Fitting a helical minibinder to a TetR family regulator

The site on this TetR family transcriptional regulator from Actinomycetes poses a problem of mixed chemistry. Aromatic rings and small nonpolar residues lie among amides and positively charged side chains, so a binder must cover the oily patches without depriving nearby polar groups of partners. All structures and binding effects described here are predictions from computer models, not measurements.

Target sequence: MGRPKQFDPALAVGQAMDLFWRRGYAGTTPQDLAGELGIGKGSLYHAFGGKRQLFDLAVERYLDQHVEATIATLERPGPARERLRTALRRLVEADADHRGCLMINSAVEFGLPDDAVVRQVRRMFARIEGAFEALLASGQRAGEIRPDLDAGATAGLLLNTVAGLRVLARVESSPDRLLRVVDATVDLL

Starting binder sequence: LTEEEKEYQRDLDEMLEDNEREIAEAEDEEGRAELEEDLADLKQIKAEFEADPPAVLASFMAKYQ

This is the structural model for those sequences.
Amino acid sequence: MGRPKQFDPALAVGQAMDLFWRRGYAGTTPQDLAGELGIGKGSLYHAFGGKRQLFDLAVERYLDQHVEATIATLERPGPARERLRTALRRLVEADADHRGCLMINSAVEFGLPDDAVVRQVRRMFARIEGAFEALLASGQRAGEIRPDLDAGATAGLLLNTVAGLRVLARVESSPDRLLRVVDATVDLL
Amino acid sequence: LTEEEKEYQRDLDEMLEDNEREIAEAEDEEGRAELEEDLADLKQIKAEFEADPPAVLASFMAKYQ
Repeated sequence: MGRPKQFDPALAVGQAMDLFWRRGYAGTTPQDLAGELGIGKGSLYHAFGGKRQLFDLAVERYLDQHVEATIATLERPGPARERLRTALRRLVEADADHRGCLMINSAVEFGLPDDAVVRQVRRMFARIEGAFEALLASGQRAGEIRPDLDAGATAGLLLNTVAGLRVLARVESSPDRLLRVVDATVDLL
Repeated sequence: LTEEEKEYQRDLDEMLEDNEREIAEAEDEEGRAELEEDLADLKQIKAEFEADPPAVLASFMAKYQ
């Protein structure tokens, strides 16, 4: 039985995350993973248990590194509009390689079956939407955000805008149009 | 079998088939020996999965989380 002796599991999960992010779940074979990680086929299964198990680890890595970073930006002290602008601009700039969002891409790929990945995506959406709502509500109390907006409904609009930006980033040749959408979004609040 | 267990089985079976094809196409003995070692590993992994599919999949959740 093959045993991983000379590879770093955390690095390997990151490499797998990047491959799934570029190719999608269905577009990535176990052989592709073994090749990308530089390990034997048996070692892949022995260490991680296979494609789906490694994908689940990659999804958790993505949440820890990317989704939490976005939420941290939204939760920093400072002017509400500038926190929002910074977070959205960073997402557009991060998508310059046209990968989009691993979680949103996975939601489209897996659909709405009662799947663990779909449930994880829904939890991520709820977390981001909650961060938007808190930003809007506190911004309204501070006089930074229009007082006539429903913070809950507007947070949902912002979530939908993020999803749209991340999907369009996969096909836009330049970030300029998306950056203008970010500015227009913030300017309406 | 659950849908996840069926997928694991299909992917593993496909990998076994690809490995056997690579062995048949191997052009040197060192390369073939490495592929045959992989094949033996994959066959053992398949046998362990078939004996207790839920236990095999659950073990990896505990190992890396």

The binder has 65 residues and three helices. Helix 1 runs past the target's Tyr25, Pro30, Lys41 and Tyr45, helix 2 also meets Lys41 and Tyr45, and helix 3 and the tail lie near target residues 46 to 49. Each mutant is built on the best design so far, called the reference, and compared with it.

The mutant Y8F, D38E ranks lower than the starting design. In helix 1, binder Phe8 keeps the old tyrosine's contact with target Tyr45 but loses Gly49. In helix 2, Asp38 only grazes the target, whereas the longer Glu38 hydrogen-bonds to the backbone of target Lys41. Binder Ile45 and Phe60 also lose some packing, so the losses may outweigh the new bond. Neither change is kept.

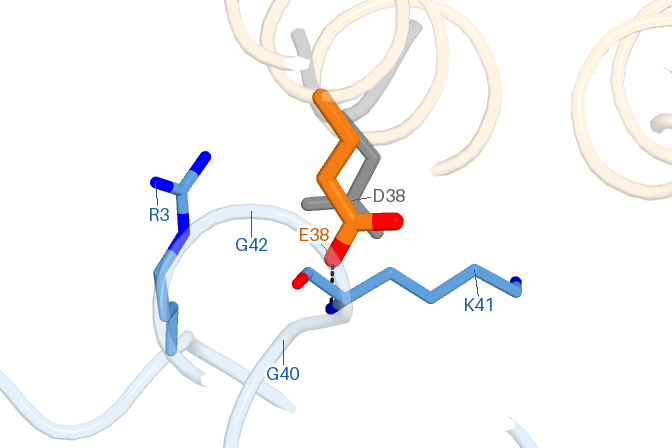
D38E beside target Arg3, Gly40, Lys41 and Gly42, with the old side chain gray, the new one orange and target residues blue. In every panel, a dashed line is a polar contact in that particular model; a bond that most other predictions lack is treated as absent in the text.

Y64M ranks about level with the reference. In the binder's tail, Tyr64 rests against target Pro9, Ala47, Phe48 and Leu57 and hydrogen-bonds to the Ala47 backbone. Methionine lies against Asp56 and Leu57 instead. A flexible nonpolar chain apparently finds an adequate alternative, but with no gain, tyrosine stays.

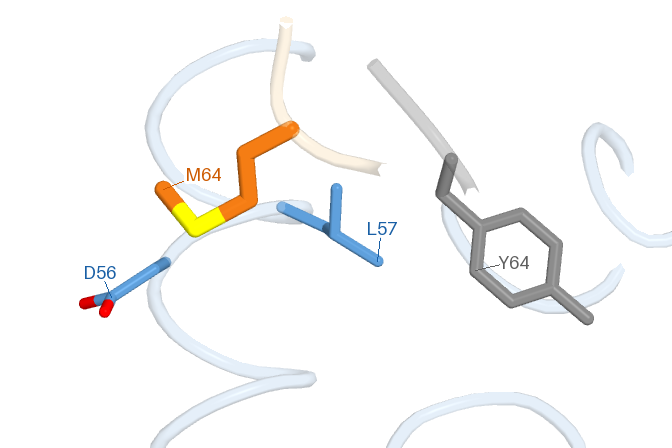
Y64M near target Asp56 and Leu57, with the old binder laid onto the new pose.

The pair E4W, L12R is strongly disfavored by the calculation, which finds no reliable binding arrangement. In the reference, helix 1 uses Glu4 to hydrogen-bond to target Gln53 and Leu12 to cover target Tyr45. Tryptophan adds bulk at a polar contact and arginine puts charge at a nonpolar one. Either could be responsible.

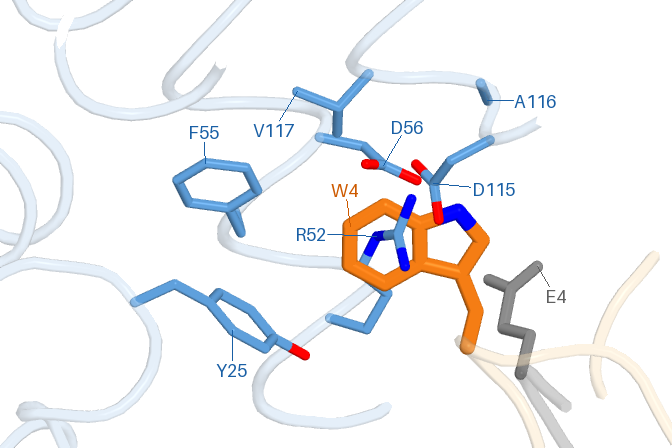
E4W laid onto the earlier design's pose, near target Tyr25, Arg52, Phe55 and Asp56.

L42D comes out behind in the prediction, and its placement on the target is uncertain. Leu42 of binder helix 2 lies against target Lys41. An acid might seem a natural partner, but much of a lysine side chain is hydrocarbon, and aspartate probably cannot replace leucine's nonpolar contact. Leucine stays.

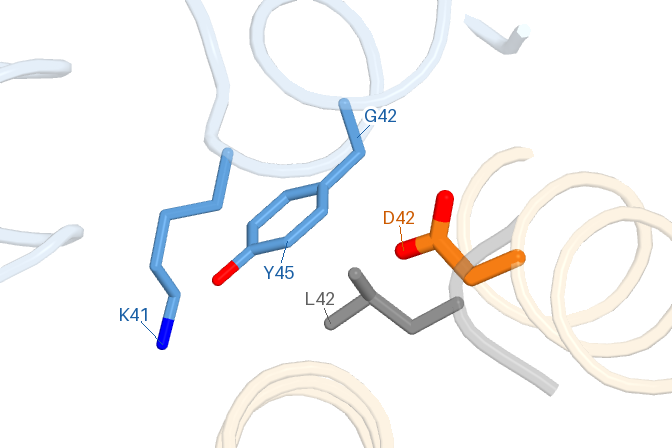
L42D beside target Lys41, Gly42 and Tyr45.

The mutant Y8L, D41H ranks far worse, again without a dependable model of the complex. Leucine removes the binder ring that meets target Tyr45 and Gly49, while histidine enlarges a helix 2 residue that had only brushed target Gly42. Lost ring packing and crowding are both plausible causes.

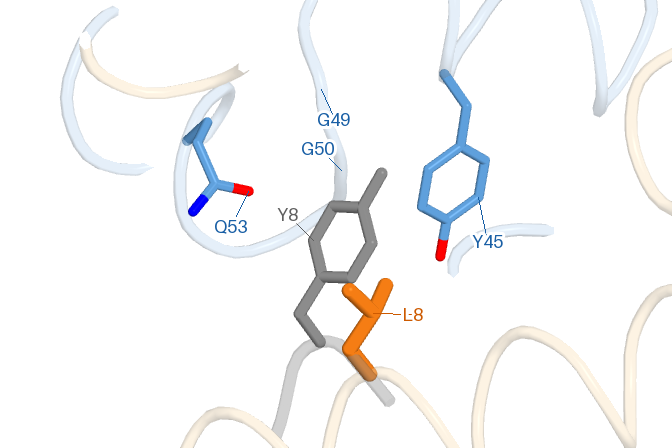
Y8L near target Tyr45, Gly49, Gly50 and Gln53.

Combining D38E with F60G outperforms the reference in silico. Binder Glu38 hydrogen-bonds to the backbone of target Lys41 and packs against that residue. In helix 3, glycine gives up nearly all of Phe60's contact with target residues 46 to 49. Elsewhere, binder Glu14 and Asp18 engage target Gln31, and binder Asp41 hydrogen-bonds to target His46, although Tyr8 loses its Gly49 contact and Tyr64 its backbone bond. Removing the ring may let the binder settle differently, but neither change is tested alone. This mutant becomes the reference.

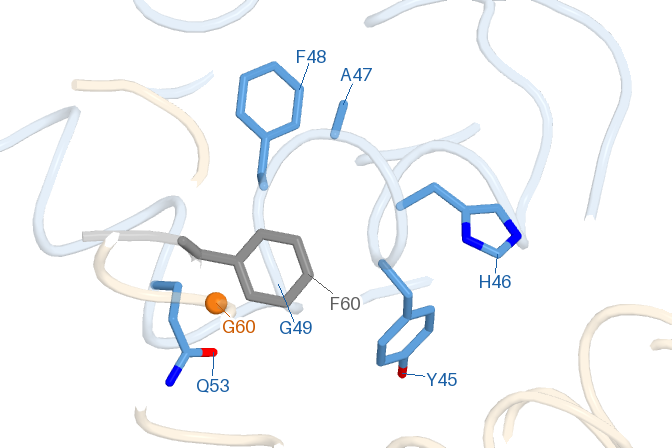
F60G beside target Tyr45, His46, Ala47, Phe48, Gly49 and Gln53.

I45V ranks lower. Ile45 of binder helix 2 touches target Gly42, Tyr45 and His46. Valine, one carbon smaller, no longer reaches Gly42, and binder Asp41 stops packing against His46. The extra carbon seems to help fill this space, so isoleucine remains.

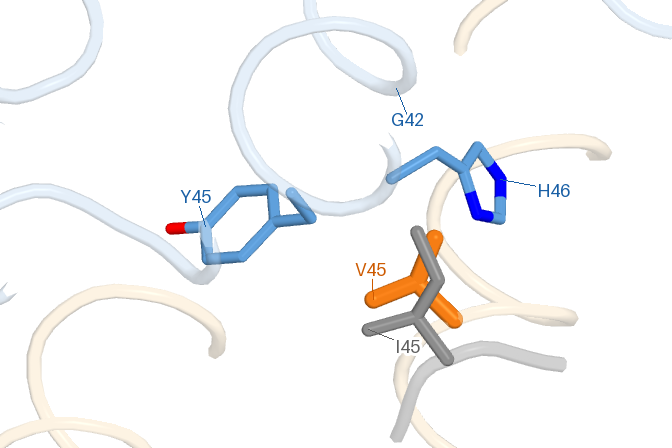
I45V against target Gly42, Tyr45 and His46.

The calculation favors D18A with M61K. In helix 1, Ala18 keeps contact with target Gln31 while surrendering aspartate's salt bridge to Lys41. In helix 3, Lys61 meets target Gln53 as methionine did. Binder Asn19 gains contact with target Lys41, and Lys63 with Phe48. The contacts give no clear reason for the gain, though the lost salt bridge is evidently dispensable here. Both changes enter the reference.

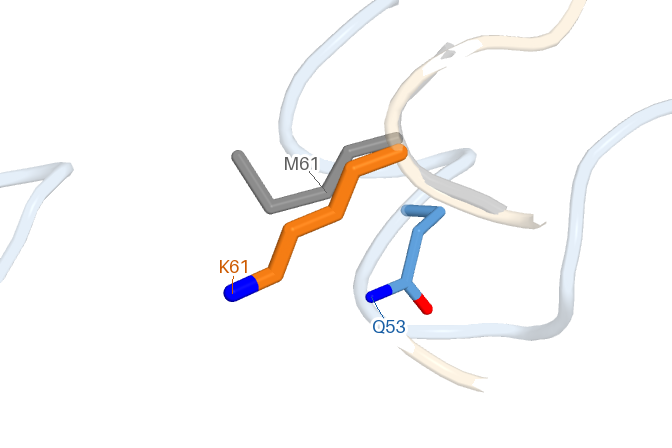
M61K beside target Gln53.

A18Y comes out ahead in the prediction. Where binder Ala18 touches only target Gln31, tyrosine spans Gln31 and Lys41, probably because its broad ring suits the long side chains of glutamine and lysine. Binder Glu14 now packs against Gln31 and trades a backbone hydrogen bond for a side-chain one, while Lys63 leaves target Phe48. As the only change, Tyr18 earns the credit, and it is carried forward.

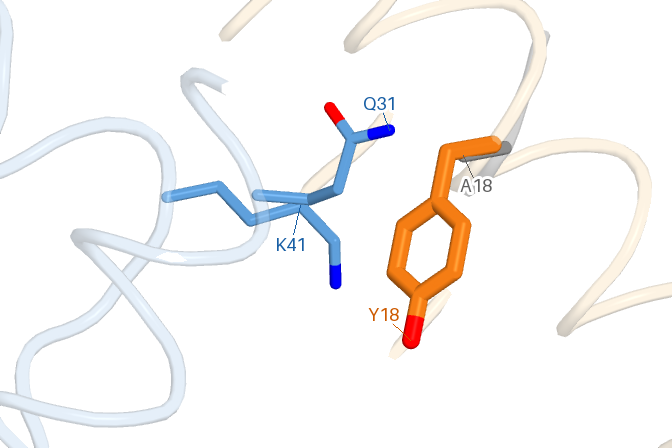
A18Y beside target Gln31 and Lys41.

The mutant E7K, Y18N underperforms by a wide margin in silico. Glu7 of binder helix 1 hydrogen-bonds to target Tyr25 and forms a salt bridge with Arg52. Lysine reverses the charge and holds no stable contact. Asn18 hydrogen-bonds to target Gln31 but loses Lys41. Binder Glu14 also releases Gln31, and Glu38 loses its bond to the Lys41 backbone. Both changes may contribute.

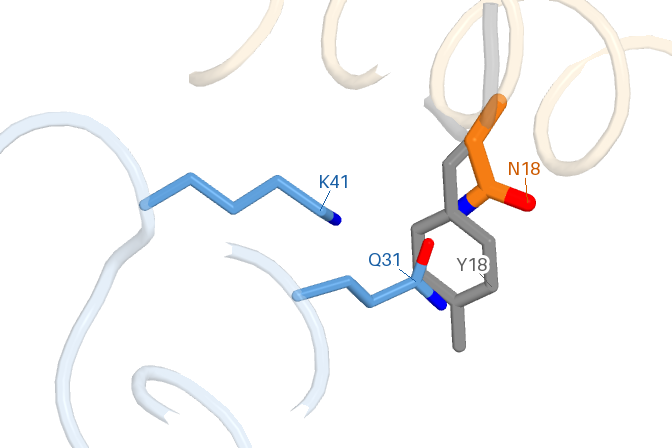
Y18N beside target Gln31 and Lys41.

L12V with Y18D also ranks far lower. Binder Val12 still touches target Tyr45, and Asp18 hydrogen-bonds to Gln31, but the ring's packing is gone. Binder Glu14 loses Gln31 and Glu7 loses its salt bridge to Arg52. A hydrogen bond from position 18 seems a poor substitute for the ring, although valine may share the blame.

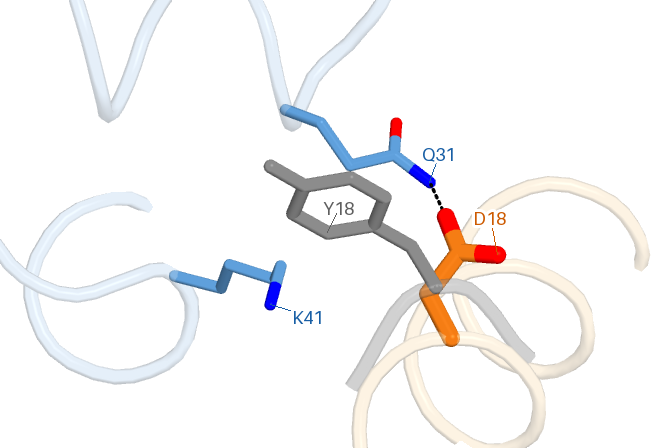
Y18D beside target Gln31 and Lys41.

The pair L12I, E38D is disfavored by the calculation. Binder Ile12 retains contact with target Tyr45. Asp38 forms salt bridges with target Arg3 and Lys41 but lacks glutamate's hydrogen bond to the Lys41 backbone, and binder Asp41 loses its hold on His46. Reach may matter more than added charge pairing, but the effect of isoleucine cannot be separated.

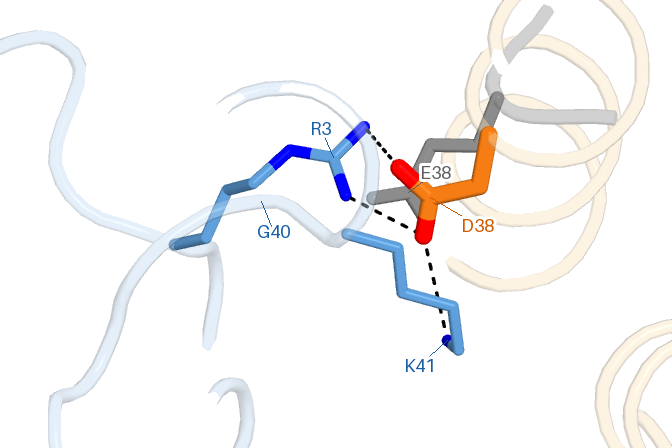
E38D near target Arg3, Gly40 and Lys41.

M15R ranks far worse and yields no trustworthy arrangement of the complex. Met15 of binder helix 1 nestles among target Pro30, Gln31 and Lys41. Arginine probably fails because it brings a bulky positive group into a close-fitting space beside a lysine.

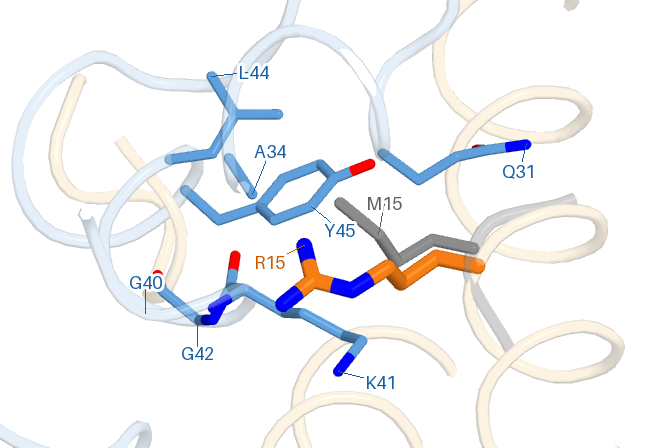
M15R laid onto the earlier design's pose, near target Gln31, Ala34, Lys41, Leu44 and Tyr45.

E14F with I45V comes out far behind in the prediction. Binder Glu14 lies against target Thr29 and hydrogen-bonds to Gln31, whereas phenylalanine cannot make that bond and scarcely touches Gln31. Binder Val45 keeps contact with target Tyr45 and His46, but Tyr18 and Glu38 lose interactions with Lys41. Valine was already unfavorable alone in an earlier reference, and the larger drop suggests a further cost from Phe14.

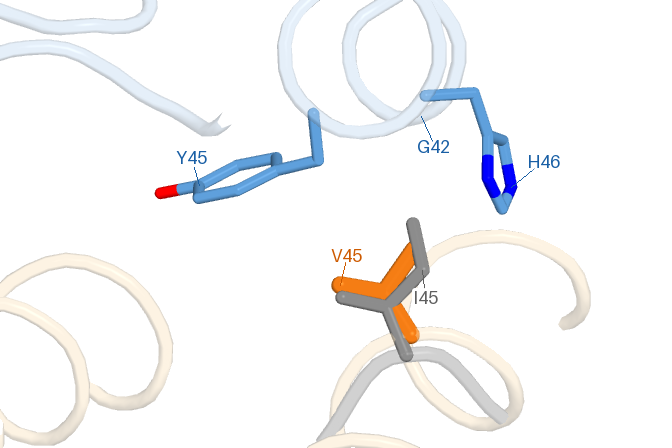
I45V near target Gly42, Tyr45 and His46.

The mutant Y8H, E37S ranks about the same as the reference. Binder His8 keeps a ring against target Tyr45. In helix 2, Ser37 gives up glutamate's salt bridge to target Arg3 and merely skims the target's N-terminus. That bridge appears to matter little, unless the changes offset each other. Neither is kept.

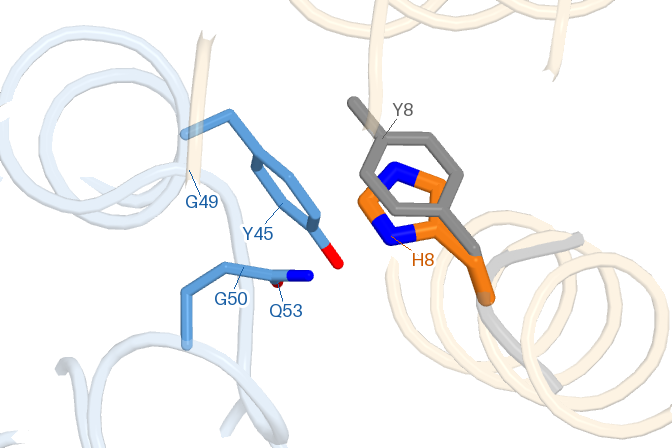
Y8H near target Tyr45, Gly49, Gly50 and Gln53.

The best design carries D18Y, D38E, F60G and M61K. It ranks far above the starting design, and its interface is predicted with confidence.

Final binder sequence: LTEEEKEYQRDLDEMLEYNEREIAEAEDEEGRAELEEELADLKQIKAEFEADPPAVLASGKAKYQ

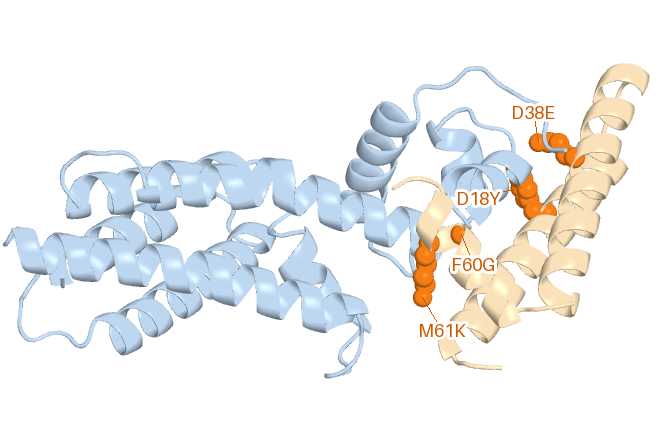
The final complex, with the target pale blue, the binder pale orange and the side chains that differ from the start as orange spheres.

The predictions favor a binder that surrounds target Gln31, Lys41 and Tyr45 with well-fitted side chains. The clearest preferences, each shown by a single change, are for tyrosine at binder position 18, methionine at 15, leucine at 42 and isoleucine at 45. Paired changes suggest keeping leucine at 12 and a ring at 8, along with Glu7 for target Tyr25 and Arg52, Glu14 for Gln31, Glu38 for the Lys41 backbone and Asp41 for His46. Binder positions 37 and 64 appear tolerant, and position 60 needs no large side chain. The models argue against putting charge into nonpolar contacts, shortening side chains that fill space, and trading the ring at position 18 for a small polar group.